Biochemist: The target is the UPF0102 protein Spica_0481 from Spirochaetales: MNNKKKGQNGEDRAAAYLTAQGYEIIDRNFRSNLGEIDIIAREQDTLVFIEVKAWSYFGMENLEYAVNQQKQQRIIKTAKFFLATHREYNCMTLRFDIIFIGSQGIHHLASAFMERVL

The starting minibinder is: MREELEELREEAKRRFPGAPPEDAFKAHYILRNQRGGLEAYLRVVDANIKDPELREFLKRRIREIYAQ

In silico complex, binder last:
């Protein structure tokens, strides 16, 4: 089925989920020449960069396609660009999350990846 | 170590077949996709695995694998 709304519907569901959990949505579809971040949100003193991924009930064995290392790096670089141009967030704790959206539910993976291995 | 982490993923599924569905989903993803060091692994497990027995099992086994 060719439907323009498919990807946006999942992102809308993720934003609604985050709002229901008490997050403040700061921005959506933030772009740079380095990449794109689906949702930027705030949970108290934590600035959270969220990637939204579709999943299916049968996709458990195929989760390795969710967010590879290259995609993680693009998200991290784009987040740094966001911070460079939105200095009000410079002192906040940073977190990178993944939200899996599917017909059978939502899974919110907090701290799914980090900027550096220490 | 990649082999040990894959074996841990399968062992966790066998040992905790009654784990909450959300924990099972997250453990599966974490063990297949985490590329950080020991601290990163422990942090993501702590943040996402609610069942205390599964959480502590994963943390112990991850520490053992990294100690090799």
């Amino acid at each position: 089925m060719n439907n323009k709304k498919k990807g946006q519907n999942g992102e809308d569901r993720a934003a609604a989920y985050l709002t229901a959990q008490g997050y403040e949505i700061i921005d959506r579809n933030f772009r740079s020449n380095l990449g794109e971040i689906d949702i930027i949100a705030r949970e108290q003193d934590t600035l959270v960069f969220i990637e939204v991924k579709a999943w299916s009930y049968f996709g458990m064995e195929n989760l390795e396609y969710a967010v590879n290392q290259q995609k993680q790096q693009r998200i991290i670089k784009t987040a740094k660009f966001f911070l460079a141009t939105h200095r009000e967030y410079n002192c906040m704790t940073l977190r990178f999350d993944i939200i899996f959206i599917g017909s059978q539910g939502i899974h919110h993976l907090a701290s799914a990846f980090m900027e550096r291995v220490l | 170590m990649r082999e040990e982490l894959e074996e841990l993923r399968e062992e966790a599924k066998r040992r905790f077949p009654g784990a909450p569905p959300e924990d099972a989903f997250k453990a599966h993803y974490i063990l297949r996709n985490q590329r950080g060091g020991l601290e990163a692994y422990l942090r993501v497990v702590d943040a996402n695995i609610k069942d205390p027995e599964l959480r502590e099992f994963l943390k112990r086994r991850i520490r053992e694998i990294y100690a090799q």

How does it sit?

Structural biologist: Mostly on its second helix. Binder Phe25 and Tyr29 cover a hydrophobic target patch including Trp55, Met60, Phe100 and Leu109, while binder Lys26 and Asn48 hydrogen-bond to the target's backbone. Every structure and binding outcome here is computed rather than measured.

Biochemist: Each round mutates the best binder so far, the parent. In the first, how is binding affected by F25I? Phe25 touches the target's Trp55, Met60, Leu63, Phe100 and His107.

Structural biologist: Very negatively, by prediction. The variant has no reliable placement on the target. A short, branched side chain probably cannot replace a broad ring.

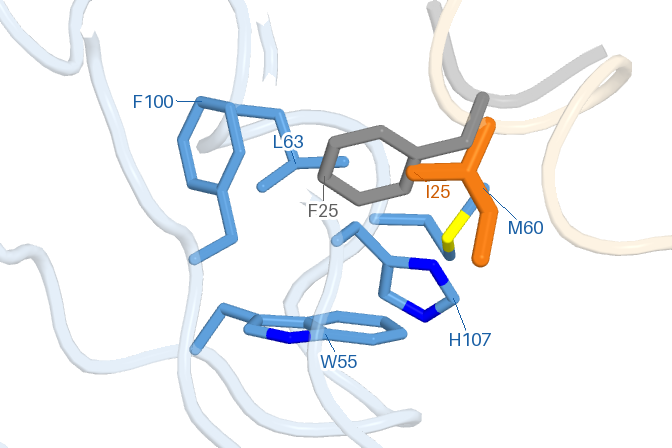
F25I beside target Trp55, Met60 and Phe100, with the old side chain gray, the new one orange and target residues blue. Each close-up shows one of several predicted models, with close polar atoms joined by dashes; some don't hold up in repeat predictions, and the text doesn't count them.

Biochemist: Glu22 rests against target His107. Should E22D be considered a downgrade?

Structural biologist: No, a predicted upgrade, and it becomes the parent. Asp22 keeps that contact and adds a hydrogen bond, perhaps because the shorter chain positions its carboxylate better.

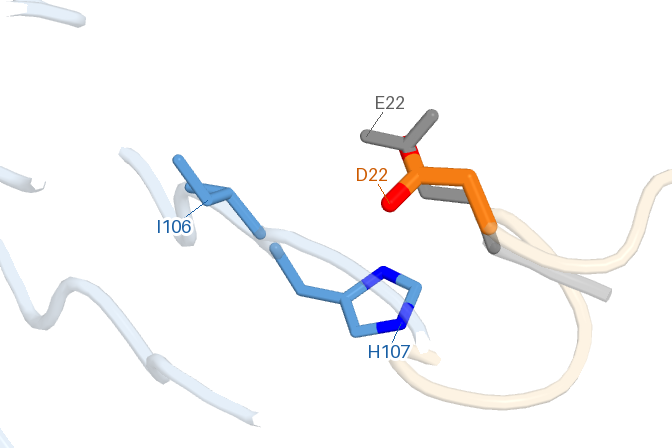
E22D with target Ile106 and His107.

Biochemist: Asn33 touches target Glu64, and Arg35 grazes Gln69 and Arg116. Would N33S+R35E be an upgrade?

Structural biologist: Yes, a predicted upgrade, and both carry forward. Ser33 still meets Glu64, as binder Tyr29 now does, and Glu35 forms a backbone hydrogen bond with Arg116. Reversing the charge near that arginine may help, but neither mutation is isolated.

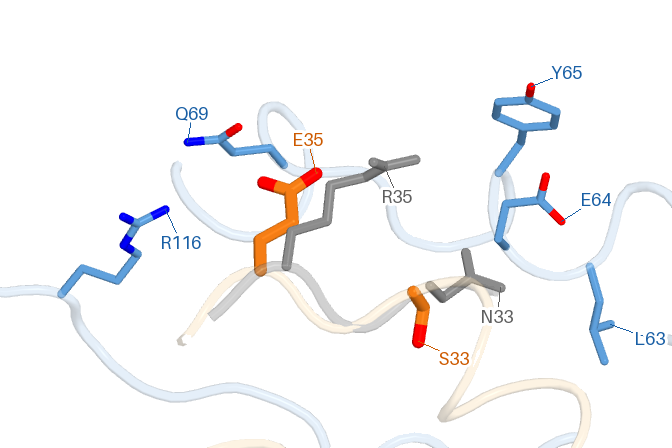
N33S+R35E near target Glu64, Gln69 and Arg116.

Biochemist: Would E10R+Q34M+Y66F hurt the grip? Gln34 hydrogen-bonds to the backbone of target Ala112; Glu10 and Tyr66 make no lasting contact.

Structural biologist: No, the modelled grip improves, making this the parent. None of the new residues holds the target. Binder Val44 gains target Leu109, but contacts with Leu63 and Glu64 are lost, so the interface doesn't explain the gain.

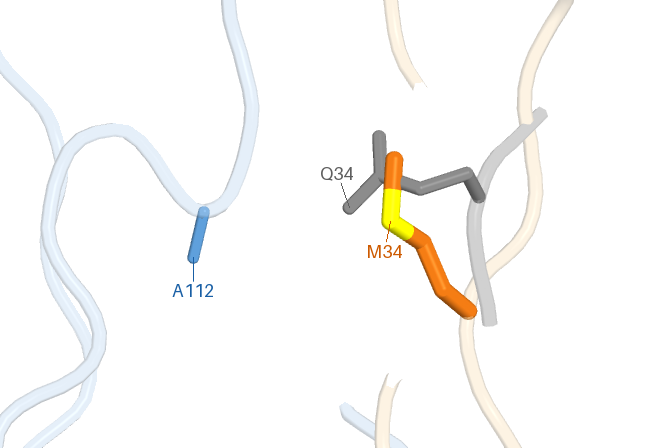
Q34M with target Ala112.

Biochemist: Asp22 bonds to target His107, Phe25 occupies its patch, and His28 touches Met60 and Glu61, bonding to Met60's backbone. What does D22S+F25V+H28L do?

Structural biologist: Predicted binding falls sharply. Both hydrogen bonds disappear, and Val25 no longer reaches Met60 or Phe100. The missing ring is a plausible cause, though the mutations come together.

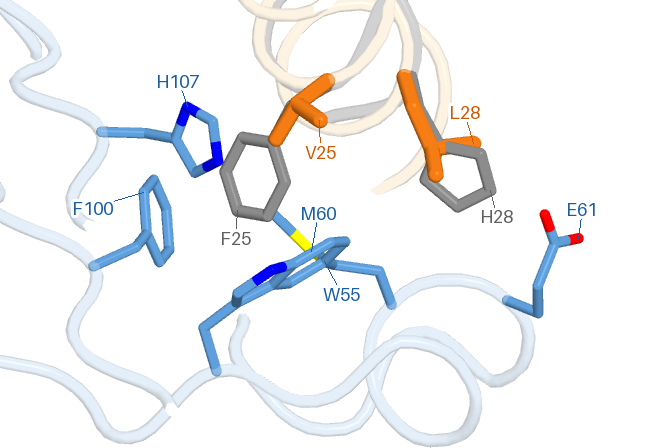
F25V and H28L near target Trp55, Met60 and Phe100.

Biochemist: Is F25W+E39Q a downgrade? Phe25 now covers target Trp55, Met60, Phe100 and His107, and Glu39 touches Leu118.

Structural biologist: No, a lateral move in the prediction, so the parent stays. Gln39 lets go and binder His28 loses its hydrogen bond, but Trp25 keeps the same partners. The patch seems to accept a larger ring.

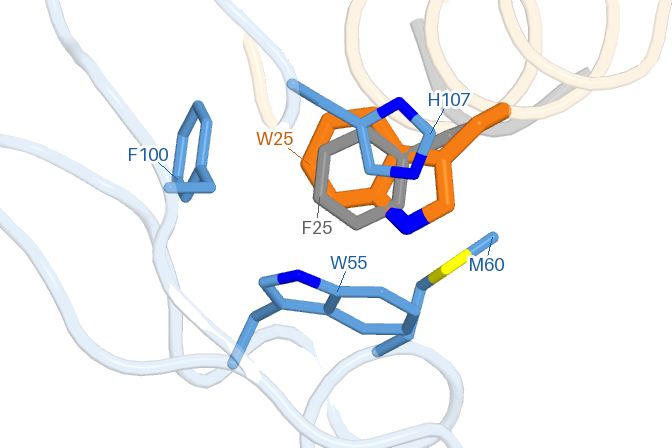
F25W with target Trp55, Met60, Phe100 and His107.

Biochemist: Suppose we swap in R9K+R32M+V44W. Arg9 grazes target Glu61, Arg32 bonds to Glu61's backbone and touches Leu63, and Val44 meets Leu109. An upgrade?

Structural biologist: No, a large predicted downgrade. Lys9 and Met32 make no lasting contact, and Trp44 trades Leu109 for Ser111 and Ala112. Losing arginine's hydrogen bond or adding tryptophan's bulk could be responsible.

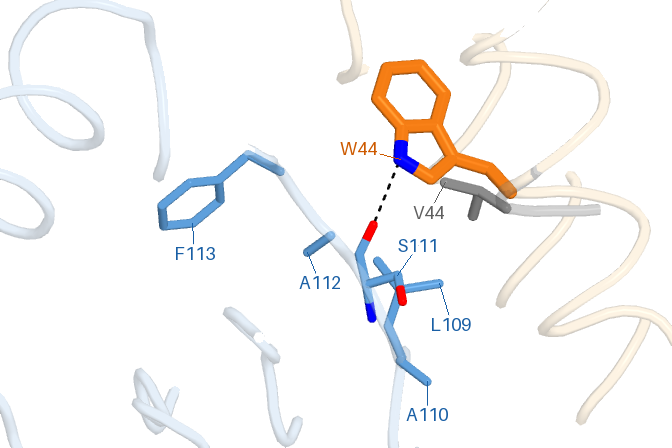
V44W near target Leu109, Ser111 and Ala112.

Biochemist: Would F25M+Y29M+E35Q weaken the hold? Phe25 is on its patch, Tyr29 touches target Ala66, Phe100 and Leu109, and Glu35 now hydrogen-bonds to Gln69.

Structural biologist: Yes, greatly, as modelled. Met25 misses Phe100, Met29 leaves Ala66 and Leu109 for Leu63 and Tyr65, and Gln35 loses the bond. Flexible methionines may fill this surface less well than rigid rings.

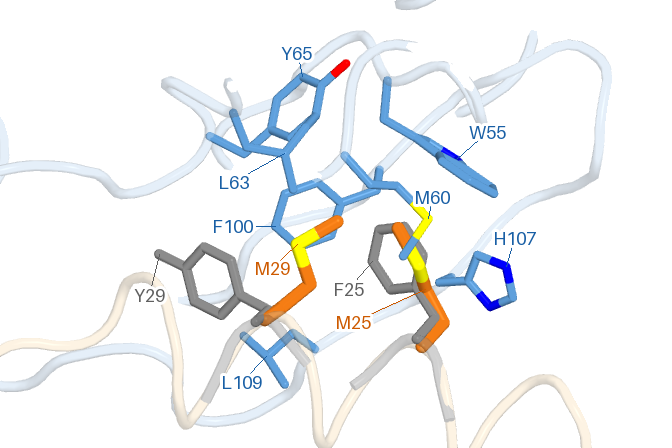
F25M and Y29M near target Trp55, Phe100 and Leu109.

Biochemist: How does F25L alone, on that same patch, affect binding?

Structural biologist: The prediction is far worse. Leu25 exchanges target Met60 for Leu63, binder Val44 leaves Leu109, and binder Arg32 switches to a salt bridge with Glu64. With isoleucine, this suggests that hydrophobicity is insufficient without a flat aromatic face.

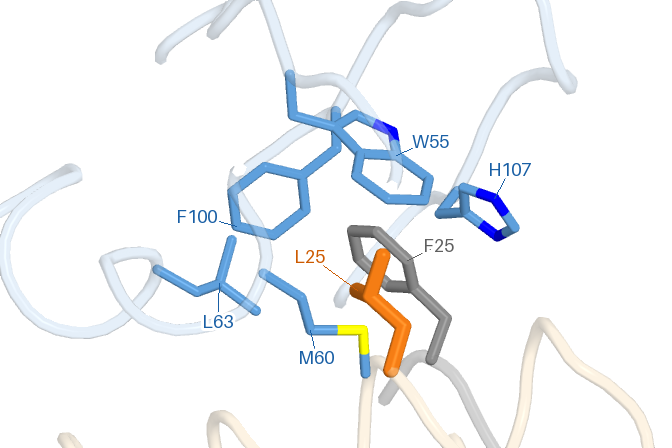
F25L with target Trp55, Met60, Leu63 and Phe100.

Biochemist: Asp22 bonds to target His107, Arg32 to Glu61's backbone, and Arg43 lies against Met114. Is D22A+R32K+R43H a step down?

Structural biologist: Yes, a predicted downgrade. Ala22 and Lys32 lose their hydrogen bonds, and His43 leaves Met114 to bond with Ser111. That new bond apparently doesn't compensate.

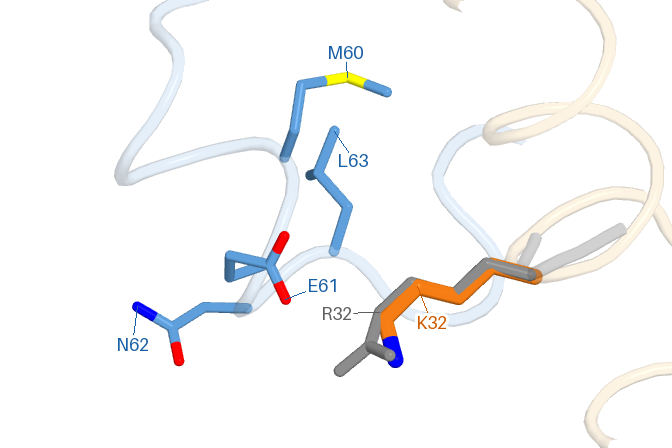
R32K near target Glu61 and Leu63.

Biochemist: Would E35Q+G37L+N48G be an improvement? Glu35 bonds to target Gln69, Gly37 has no regular partner, and Asn48 touches Leu109 and bonds to Ala110's backbone.

Structural biologist: No, it is predicted to be much worse, with no dependable binding arrangement. Removing Asn48's side chain may cost an anchor, and leucine could strain a loop suited to glycine.

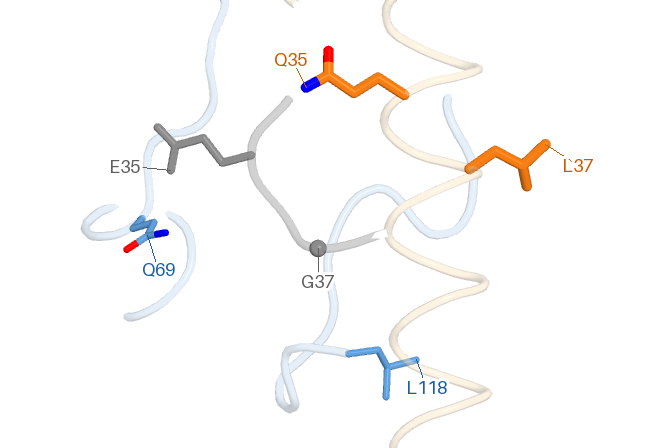
E35Q and G37L near target Gln69 and Leu118, with the variant laid onto the parent's pose.

Biochemist: Does F25Y+E39P hurt, with Phe25 on its patch and Glu39 against target Leu118?

Structural biologist: Yes, predicted binding weakens. Tyr25 swaps Met60 for Leu63, Pro39 loses Leu118, and binder Val44 loses Leu109. The hydroxyl may suit the patch poorly, or proline may disturb the third helix.

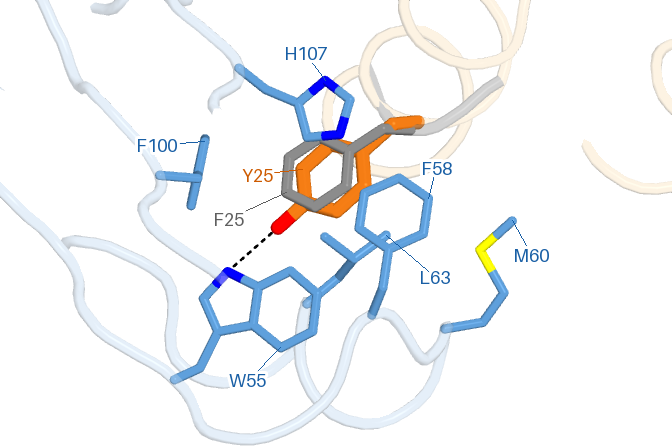
F25Y with target Trp55, Met60, Leu63 and Phe100.

Biochemist: Arg9 only brushes target Glu61. How is binding affected by R9T?

Structural biologist: It isn't, really, in the model. Thr9 stays clear of the target, and binder Arg32 loses its bond to Glu61, so that bond alone seems dispensable.

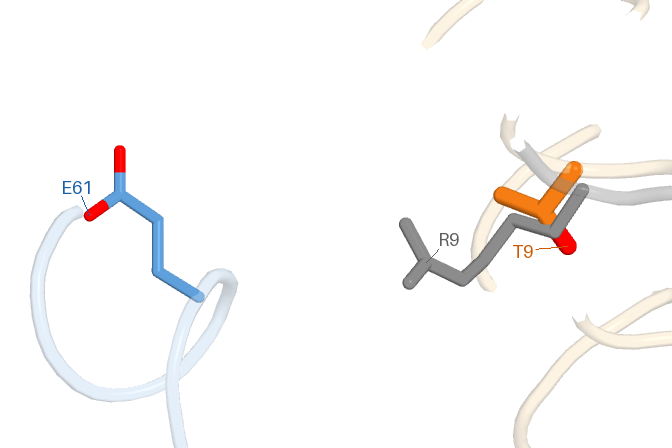
R9T with target Glu61.

Biochemist: Tyr29 touches target Ala66, Phe100 and Leu109, while Ser33 skims Leu63 and Ala66. Should Y29F+S33L count as a downgrade?

Structural biologist: Yes, a steep one by prediction. Phe29 loses Ala66, and Leu33 settles against Leu63 and Tyr65. The hydroxyl may matter, or leucine may crowd that edge.

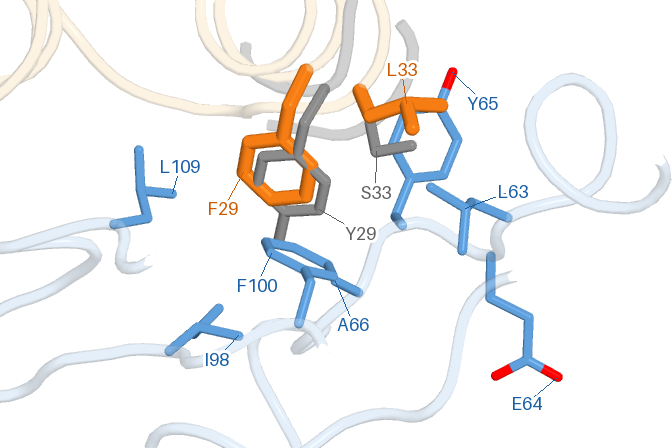
Y29F+S33L near target Leu63, Tyr65, Ala66 and Phe100.

Biochemist: Suppose R9H replaces the arginine skirting target Glu61. An upgrade?

Structural biologist: No, a computed wash. His9 makes no lasting contact, and binder Arg32's bond goes again. Position 9 looks peripheral.

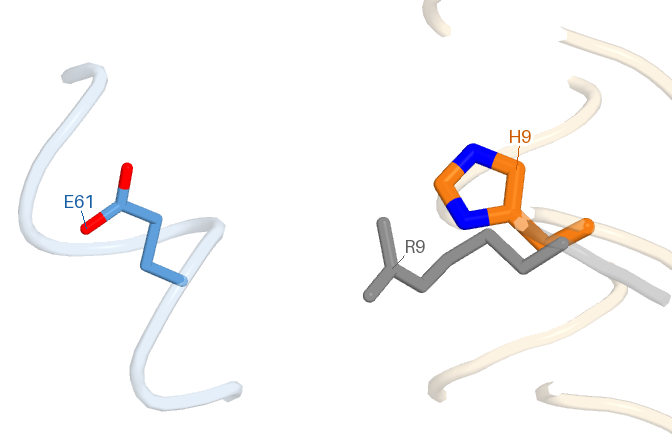
R9H with target Glu61.

Biochemist: Would H28L loosen the grip? His28 touches target Met60 and Glu61 and bonds to Met60's backbone.

Structural biologist: No, binding is expected to hold steady. Leu28 keeps only the packing against Met60. That points toward D22S or F25V for the earlier triple mutation's loss.

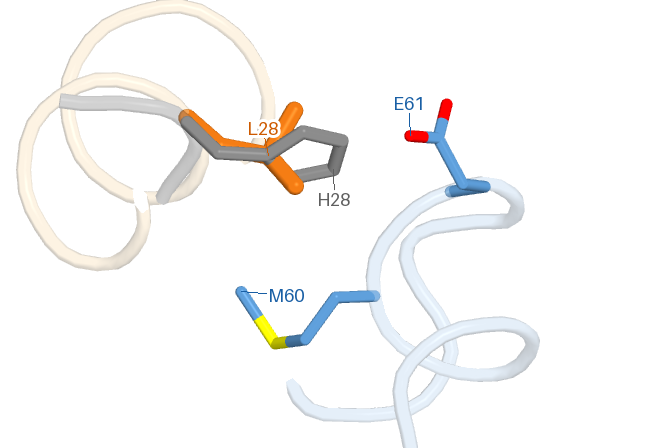
H28L with target Met60 and Glu61.

Biochemist: And the effect of R9T+H28G, replacing both those neighbors of target Glu61?

Structural biologist: Hardly any is predicted, and the parent stays. Neither new residue engages the target, so His28's contacts seem to contribute little.

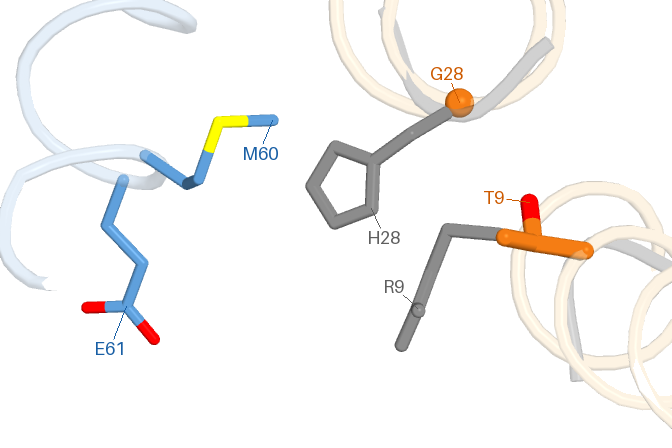
R9T+H28G near target Met60 and Glu61.

Biochemist: Arg32 holds target Glu61 and Leu63, and Glu35 bonds to Gln69. Is R32P+E35Q a downgrade?

Structural biologist: Yes, a large predicted one. Pro32 loses both partners, and Gln35 only grazes Gln69. Proline may distort the main binding helix, though E35Q could contribute.

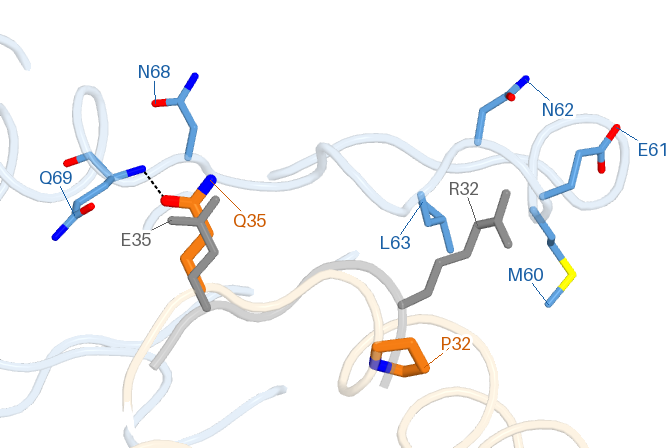
R32P+E35Q near target Glu61, Leu63 and Gln69.

Biochemist: Which design comes out best?

Structural biologist: The round-four parent, E10R+E22D+N33S+Q34M+R35E+Y66F, with a confidently modelled interface and far better predicted binding than the start: MREELEELRREAKRRFPGAPPDDAFKAHYILRSMEGGLEAYLRVVDANIKDPELREFLKRRIREIFAQ

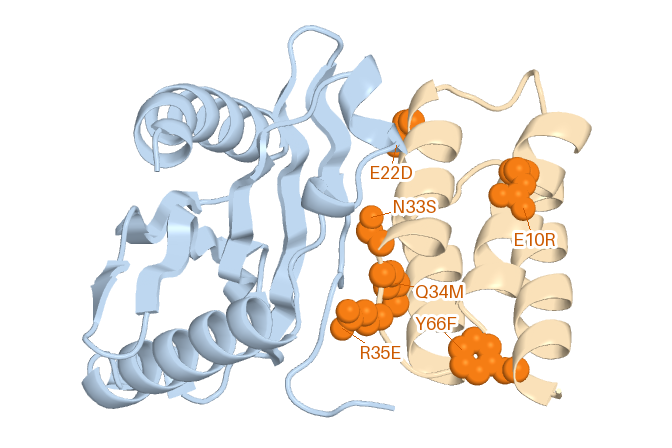
The final complex, with the target pale blue, the binder pale orange and side chains that differ from the start as orange spheres.

Biochemist: So what does this target want?

Structural biologist: The predictions favor phenylalanine at binder position 25, or possibly tryptophan, against target Trp55, Met60, Phe100 and His107, and aspartate at 22 to hydrogen-bond with His107. Binder Lys26 and Asn48 supply bonds to the target's backbone, and join Tyr29, Ile30 and Val44 around target Leu109.

They also favor keeping the binder's Tyr29, Arg32, Glu35, Val44 and Asn48, though these are replaced only in combinations. Positions 9 and 28 look tolerant. Above all, the predictions argue against aliphatic side chains at 25 and, less certainly, against prolines in the binding helices or added bulk at 33 and 44.